The starting design is a 118-residue nanobody that sits against a mostly helical surface of its target, chiefly through CDR2. The target is an RNA polymerase sigma factor 70 region 4 type 2 domain-containing protein from Novosphingobium, possibly just one domain of it. Every structure and outcome here is a prediction, with no measured affinity behind it.

Target sequence: MSRQPSRRALLRAERRGLSRMTPFQREVFLTLRIETVSYAELARHHGVGVGEIETAFTQALLILMRCVREREPWWRRLWPW

Starting nanobody sequence: QVKLEESGGGLVQAGGSLRLSCAASGSISSLTIMGWFRQAPGKEREFVADISRLLGIEYYADSVKGRFTIYRDNYKNTVYLQMNSLKPEDTAVYYCNAHDVVNDRDYWGQGTQVTVSS

Predicted structure:
């Protein structure tokens, strides 16, 4: 039985996740999730193989899911050290 | 440079159904959350539902859980709100909202009227 994060917690986790991705991972992930672009088209655009697109997407998704599962109290950002 | 266009509002009898659509155009690549708010005359705008476009996680206001369903189409540029078992208290102007999590900005549509008669 798993629990869904609050709306605000999800927003923070998505922001953290996107920031932890490489620029390539982030572009691949956002493009495939938000825009209507095929893996093959994106591979051509970047001059790489489809397998490299698939790997980048999978790595990006794993980064984001880990951020969603983290329990990181926001007051820890106020910790002086 | 981001445009949100709502459609699907109208007049419906209590117990009926409507489907609202919100189509996003322009610079949409970082619009990571899309959803709906509503505002009745003389009341504050309130959250109805949204969906993360990255993960597909859905959130609902308690007042609409079990009656409303948010989802996106296969082309990922349109978000729908299926509203079932409508009640007169659902009467409001419904606004599409999109959030750009990268730039921390909100975008709003112009609104579509939903009127539920008894």
């Amino acid at each position: 039985m798993s629990r869904q994060p609050s709306r605000r917690a999800l927003l923070r986790a998505e922001r953290r996740g996107l920031s932890r991705m490489t620029p390539f991972q982030r572009e691949v992930f956002l493009t495939l999730r938000i825009e209507t672009v095929s893996y093959a088209e994106l591979a051509r655009h970047h001059g790489v193989g489809v397998g490299e697109i698939e790997t980048a997407f999978t790595q990006a998704l794993l980064i984001l899911m880990r951020c969603v599962r983290e329990r990181e109290p926001w007051w820890r950002r106020l910790w002086p050290w | 440079q981001v445009k949100l266009e709502e459609s699907g509002g109208g007049l419906v009898q209590a117990g009926g159904s409507l489907r609202l659509s919100c189509a996003a155009s322009g610079s949409i690549s970082s619009l990571t959350i899309m959803g709906w708010f509503r505002q009745a005359p003389g009341k504050e705008r309130e959250f109805v539902a949204d969906i993360s476009r990255l993960l597909g996680i859905e959130y609902y206001a308690d007042s609409v859980k079990g009656r409303f369903t948010i989802y996106r189409d296969n082309y990922k540029n349109t978000v729908y709100l299926q509203m079932n078992s409508l009640k007169p208290e659902d009467t409001a102007v419904y606004y599409c909202n999109a959030h750009d999590v990268v730039n921390d900005r909100d975008y709003w549509g112009q609104g579509t009227q939903v009127t539920v008669s008894s």

Residues are numbered sequentially along each chain, without an antibody numbering scheme. In CDR2, binder L54 nestles among target E14, F29, I34 and L64, with binder L55 also against L64. Binder Y59 lies along target Q4 to R7, and binder D50 forms a salt bridge with target R7. From CDR3, binder V101 rests on target L11 and R15, and binder D104 pairs with that same arginine. Each mutant is built from the running best and compared with it, beginning with this design.

What does S30D, in CDR1, do to the starting design? The mutant ranks worse. The serine only grazes target I34, and the aspartate grazes target L30 and I34. A charge beside hydrophobic side chains, with no partner to offset it, may be the cost, though such faint contacts say little.

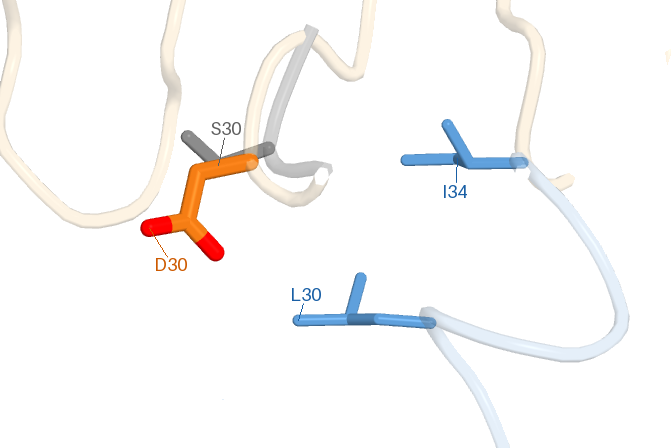
S30D near target L30 and I34, with the old side chain in gray, the new one in orange and target residues in blue. Throughout, dashed lines are the polar contacts of just the one model drawn; the text follows the consensus of the predictions, so the two can differ.

How does R53A, in CDR2, fare? It is predicted to be tolerated, with essentially no change in rank, and is not kept. The arginine lies against target I34 and hydrogen bonds to its backbone, whereas the alanine uses its own backbone to bond with target R33. The long, charged side chain appears dispensable.

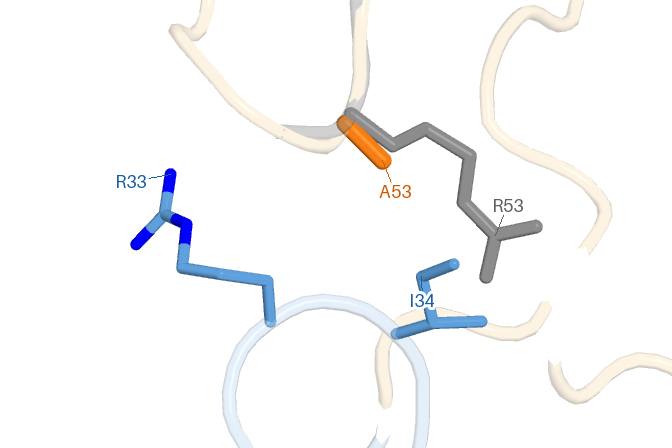
R53A beside target R33 and I34.

What follows from combining I33P in CDR1 with L54V in CDR2? The pair is predicted to be severely damaging, and no reliable binding pose emerges. Binder I33 only brushes target L11 and E14, but binder L54 fills the space among target E14, F29, I34 and L64. Valine may be too short for that space, or proline may distort CDR1; this mutant cannot separate the two.

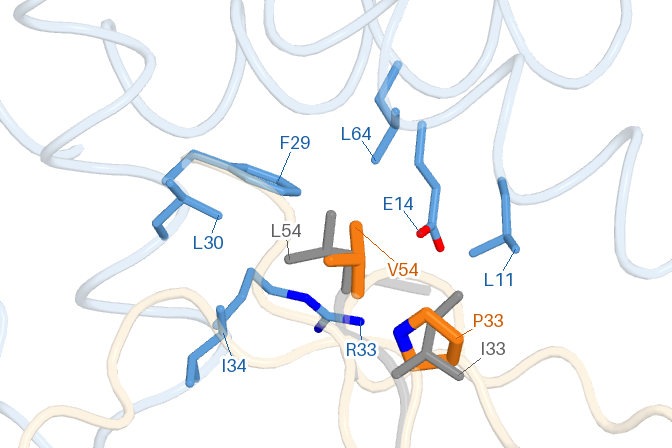
L54V and I33P with target L11, E14, F29, I34 and L64.

How do I28V in CDR1 and G56R in CDR2 perform together? The calculation disfavors them. Binder position 28 loses its light touch on target I34, while the arginine, replacing a glycine with no lasting contact, presses against target R33. Binder I57 also leaves target L10. Repulsion between the arginines is a plausible cause, but the valine may contribute.

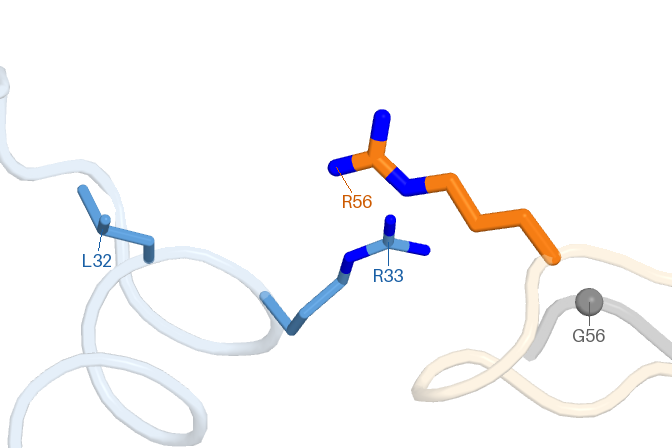
G56R beside target L32 and R33.

What happens with S29R, in CDR1? The rank stays about level, and the starting design remains the running best. Where serine skims the surface, arginine forms a salt bridge with target E27, hydrogen bonds to target T31 and lies against target L30 and E35. These contacts suit an acidic patch, yet yield no clear predicted gain.

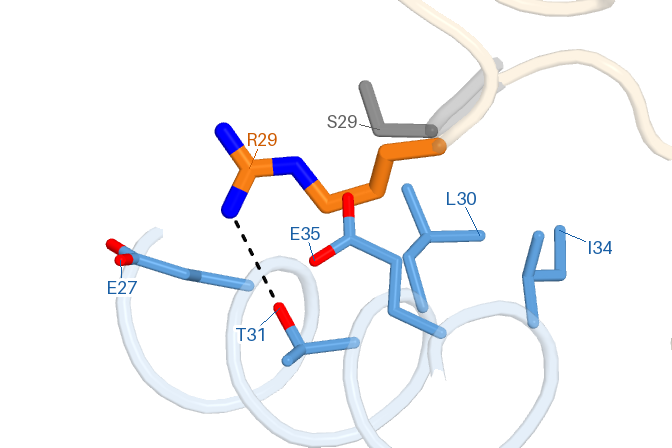
S29R with target E27, L30, T31 and E35.

What about L31I in CDR1 together with R53S in CDR2? This mutant is expected to be a weaker binder. Either side chain at binder position 31 scarcely reaches target I34. The serine trades the arginine's contacts with I34 for a backbone hydrogen bond to target R33, and binder L54 also loses touch with I34. Since alanine is tolerated at 53, suspicion falls on L31I, although it is not tested alone.

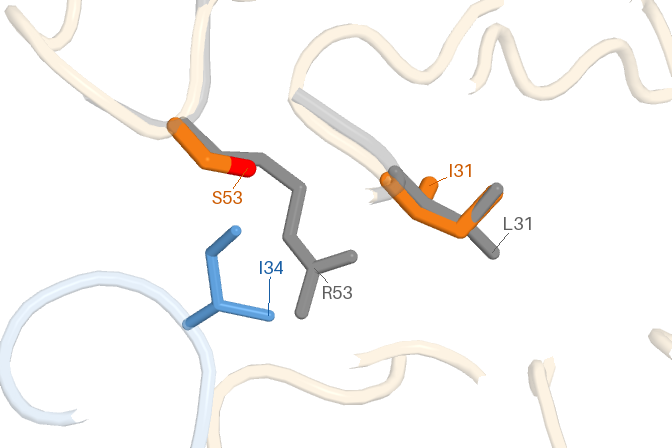
R53S and L31I near target I34.

Where does S52D, in CDR2, leave the design? The modelled interaction gets stronger, and this mutant becomes the running best. The serine's hydrogen bond to target E14 is gone, and the aspartate rests on target L10, close to E14's like charge, which alone would look unfavorable. However, binder L54 now also packs against target L30 and R33, and binder H99 against target L11. Better seating of these neighbors may outweigh the repulsion.

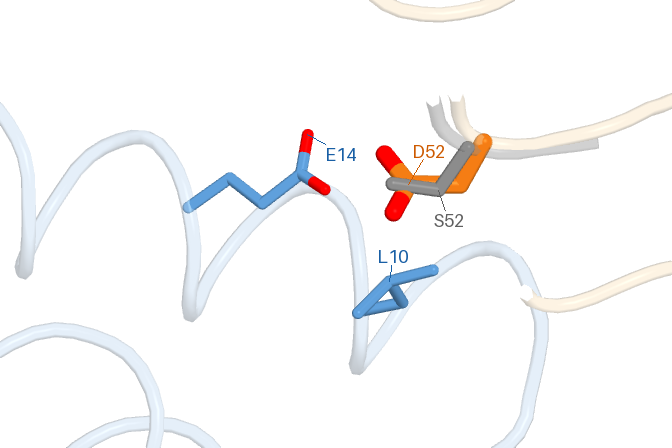
S52D with target L10 and E14.

With D52 in place, what does D104V do in CDR3? It ranks about the same and is not adopted. The salt bridge to target R15 gives way to a glancing contact, and binder H99 loses its hold on target L11 and R15. That charge pair seems to add little, perhaps because water competes for it.

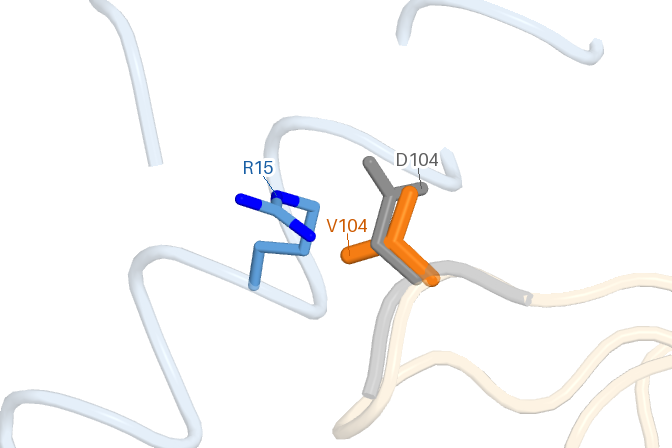
D104V beside target R15.

How does D52H, in CDR2, compare with the running best? It is strongly disfavored by the calculation. Histidine keeps the contact with target L10 and replaces the charge repulsion with a hydrogen bond to target E14. Yet binder L54 loses its packing on target E14 and L30 and its backbone bond to target R33. The ring probably crowds the site: across serine, aspartate and histidine, rank follows the seating of L54 more closely than bonding to E14.

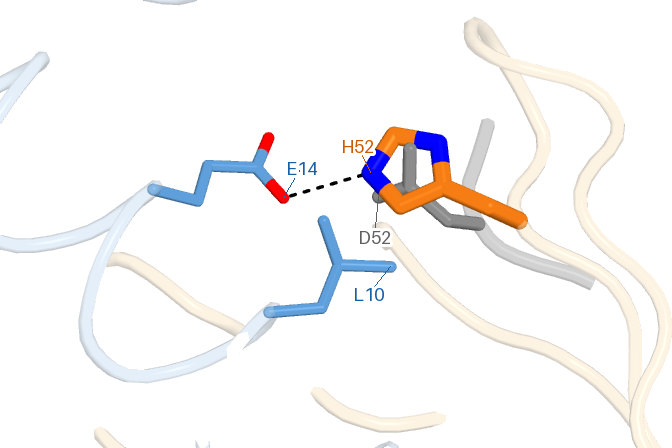
D52H with target L10 and E14.

What comes of L55I in CDR2 plus H99D in CDR3? The mutant ranks far worse. Binder position 55 moves off target L64 onto target L10 and V68, while binder I57 loses L10. The aspartate stays against target L11 but swaps a hydrogen bond with target R15 for a salt bridge with target R7. Either shift could be responsible, and the new charge pair does not rescue the combination.

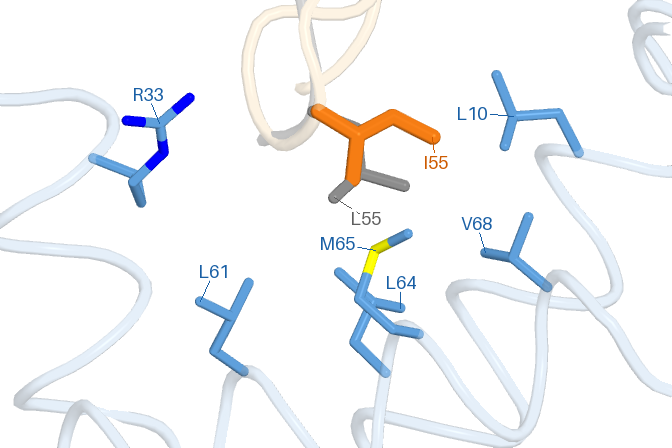
L55I among target L10, L64 and V68.

What is the effect of L55F, in CDR2? The modelled interaction gets weaker. Phenylalanine reaches target L10 and V68 as well as L64, but binder L54 loses target L30 and L64, and framework residue R72 of the binder loses its bond to the backbone of target R33. The larger ring seems to make its contacts at its neighbor's expense.

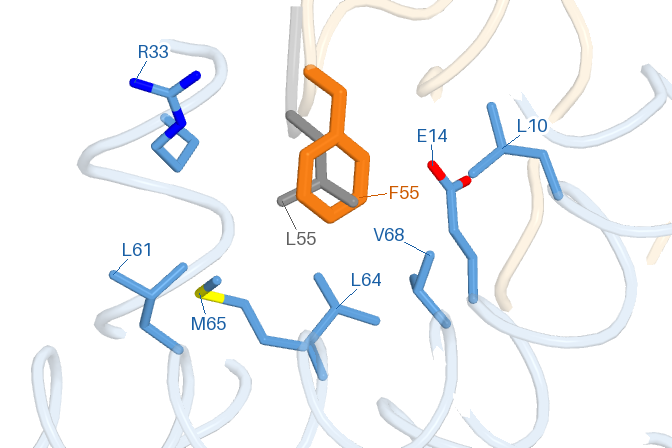
L55F among target L10, L64 and V68.

How does the CDR2 pair I57L and Y59N turn out? It is predicted to be tolerated, without a gain, so the running best stands. Leucine holds on to target L10 and exchanges target Q4 for P5. Asparagine gives up the tyrosine's broad packing but hydrogen bonds to target Q4 and the backbone of P5. An aromatic ring is apparently not essential along this loop, at least with leucine at 57.

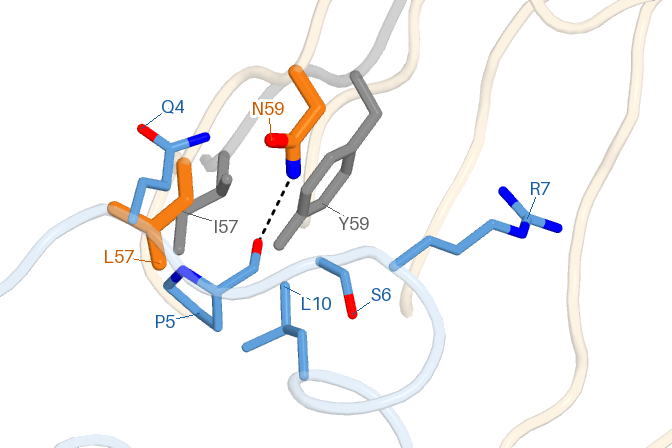
Y59N and I57L along target Q4, P5, S6, R7 and L10.

What if L54P and L55I are made side by side in CDR2? The mutant is expected to be a much weaker binder, and it cannot be placed on the target with confidence. The original leucines cover the patch around target F29, L30, I34 and L64. Proline is shorter, restricts the backbone and has no amide hydrogen to donate, so it could disrupt this fit. L55I also appears in another poor combination, however, and may share the blame.

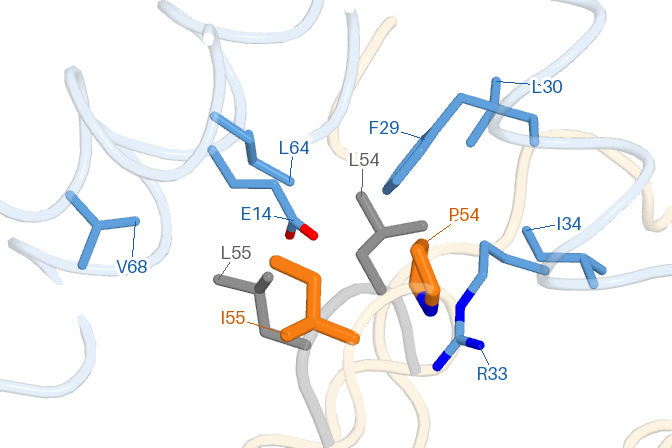
L54P and L55I with target F29, L30, R33, I34 and L64.

How do L54D in CDR2 and V101L in CDR3 fare together? They are predicted to be highly damaging, leaving no dependable pose. In the running best, binder V101 rests on target L18, and binder L54 occupies a largely hydrophobic site bordered by target E14. Burying a carboxylate there is the likelier problem, although V101L is not tested separately.

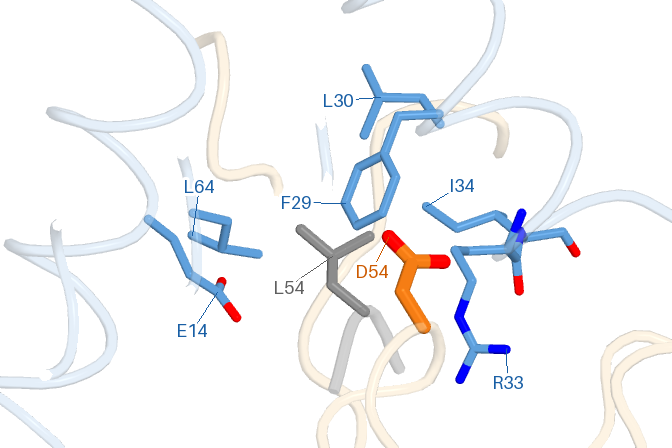
L54D, laid onto the earlier design's pose, among target E14, F29, L30, I34 and L64.

What does I57V change in CDR2? The rank hardly moves, and the substitution is not retained. Valine touches target Q4 and L10 just as isoleucine does, though binder Y59 stops packing on target P5. The position seems to accept aliphatic side chains of differing size and shape.

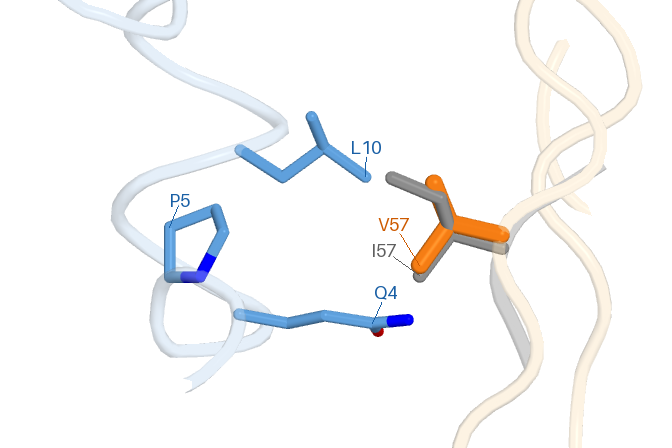
I57V with target Q4, P5 and L10.

What results from S29R in CDR1 combined with Y59H in CDR2? The calculation favors the pair, and both substitutions join D52 in the running best. Replacing a serine that makes little contact, arginine forms salt bridges with target E27 and E35. Histidine covers less of the target than tyrosine but stays against target S6 and R7, hydrogen bonding to the backbone of P5 and R7. Binder I28 also settles onto target I34. S29R alone is neutral in the starting design and Y59H is never isolated, so the credit cannot be divided.

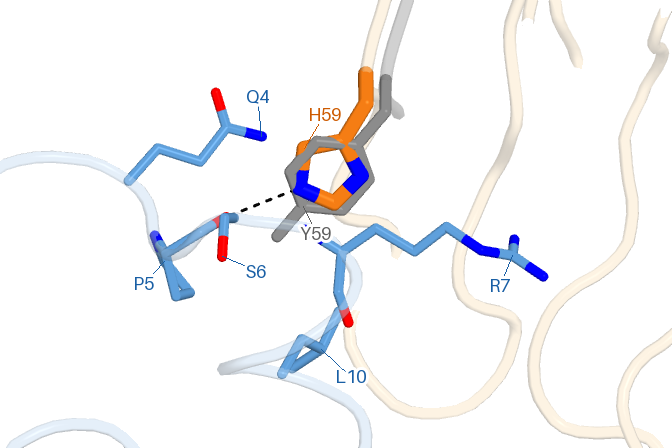
Y59H along target P5, S6 and R7.

On this background, how does R53S in CDR2 do by itself? It is predicted to be neutral and is not carried forward. Packing on target I34 is replaced by a backbone hydrogen bond to target R33, much as with alanine. This adds to the suspicion of L31I in the earlier pair, though the backgrounds differ.

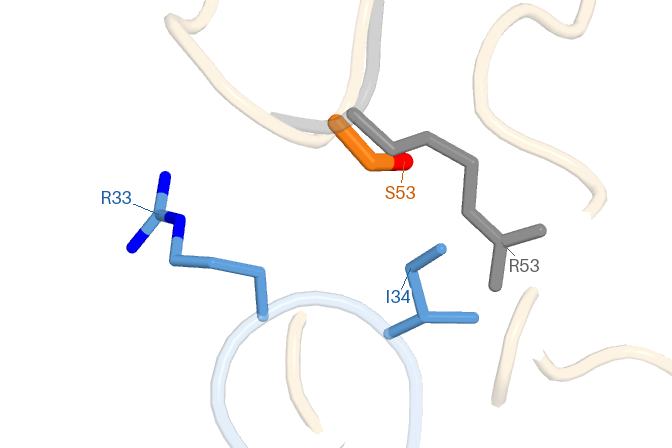
R53S beside target R33 and I34.

What does H99Y, in CDR3, bring? A weaker binder is expected. Tyrosine keeps the contact with target L11 and adds a hydrogen bond to target R15. Meanwhile CDR1 loosens: binder I28, T32 and I33 lose their contacts with target I34, E14 and L11, respectively. The bigger ring may nudge that loop out of place.

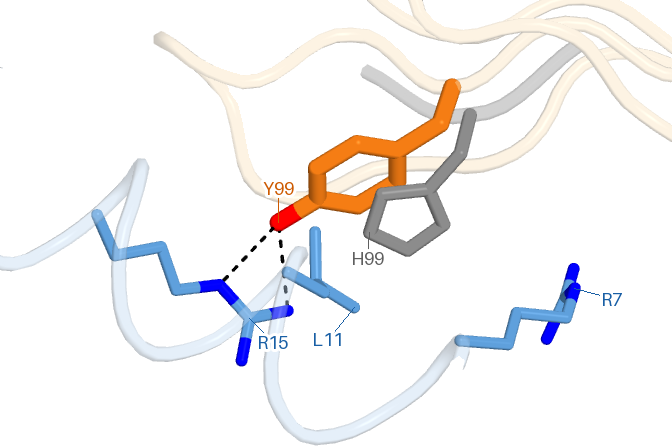
H99Y with target R7, L11 and R15.

How does I28L, in CDR1, compare? It ranks worse. Isoleucine sits against target I34, which leucine only brushes. Binder R29 also loses its packing on target E35, and binder L54 its packing on target R33. Since the two isomers are alike in size and hydrophobicity, the position of the branch probably matters.

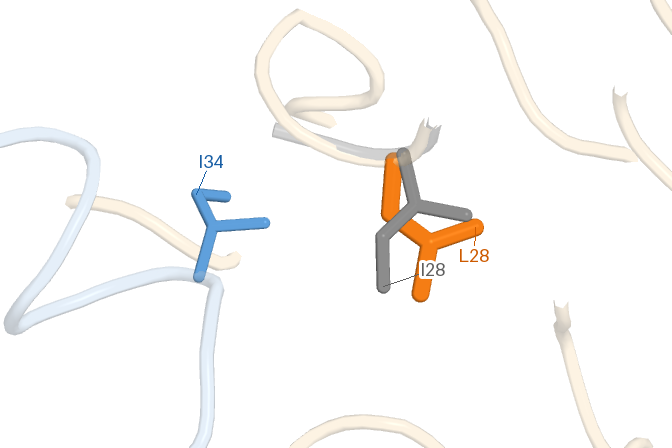
I28L beside target I34.

The best design overall carries S29R, S52D and Y59H. It ranks far better than the starting design, and its predicted interface is moderately confident.

Final nanobody sequence: QVKLEESGGGLVQAGGSLRLSCAASGSIRSLTIMGWFRQAPGKEREFVADIDRLLGIEHYADSVKGRFTIYRDNYKNTVYLQMNSLKPEDTAVYYCNAHDVVNDRDYWGQGTQVTVSS

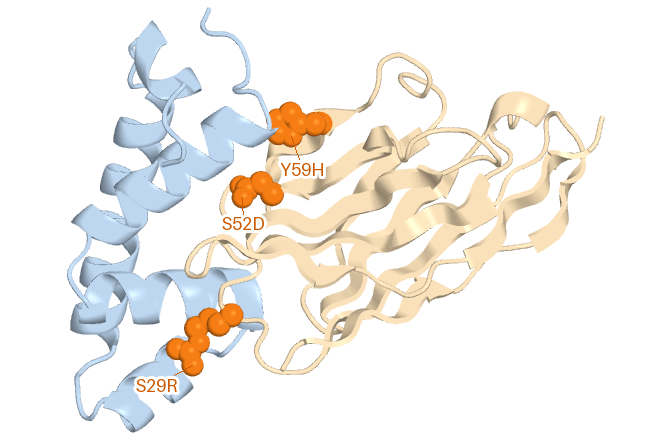
The final complex, with the target in pale blue, the binder in pale orange and side chains that differ from the start as orange spheres.

Against this target, the predictions favor an interface centered on binder L54, seated among target F29, L30, I34 and L64 with its backbone bonded to target R33. Every mutant replacing it loses a reliable pose, although each carries a second substitution. Around it, they favor leucine at binder position 55, a compact aspartate at 52 and an aliphatic side chain at 57 against target L10.

Farther out, the calculations prefer arginine at binder position 29, facing target E27 and E35, together with histidine at 59 along the target's N-terminal loop. They also favor keeping binder I28 against target I34 and binder H99 against target L11. Binder D50 and D106 pair with target R7 in the final model, but neither is tested. Binder positions 53 and 104 appear forgiving.

The predictions argue against extra bulk at binder positions 52, 55 and 99, against aspartate at 30 and, less certainly, against arginine at 56 or isoleucine at 31. In these models, a new hydrogen bond or salt bridge is no guarantee of improvement, especially when it comes at the cost of packing nearby.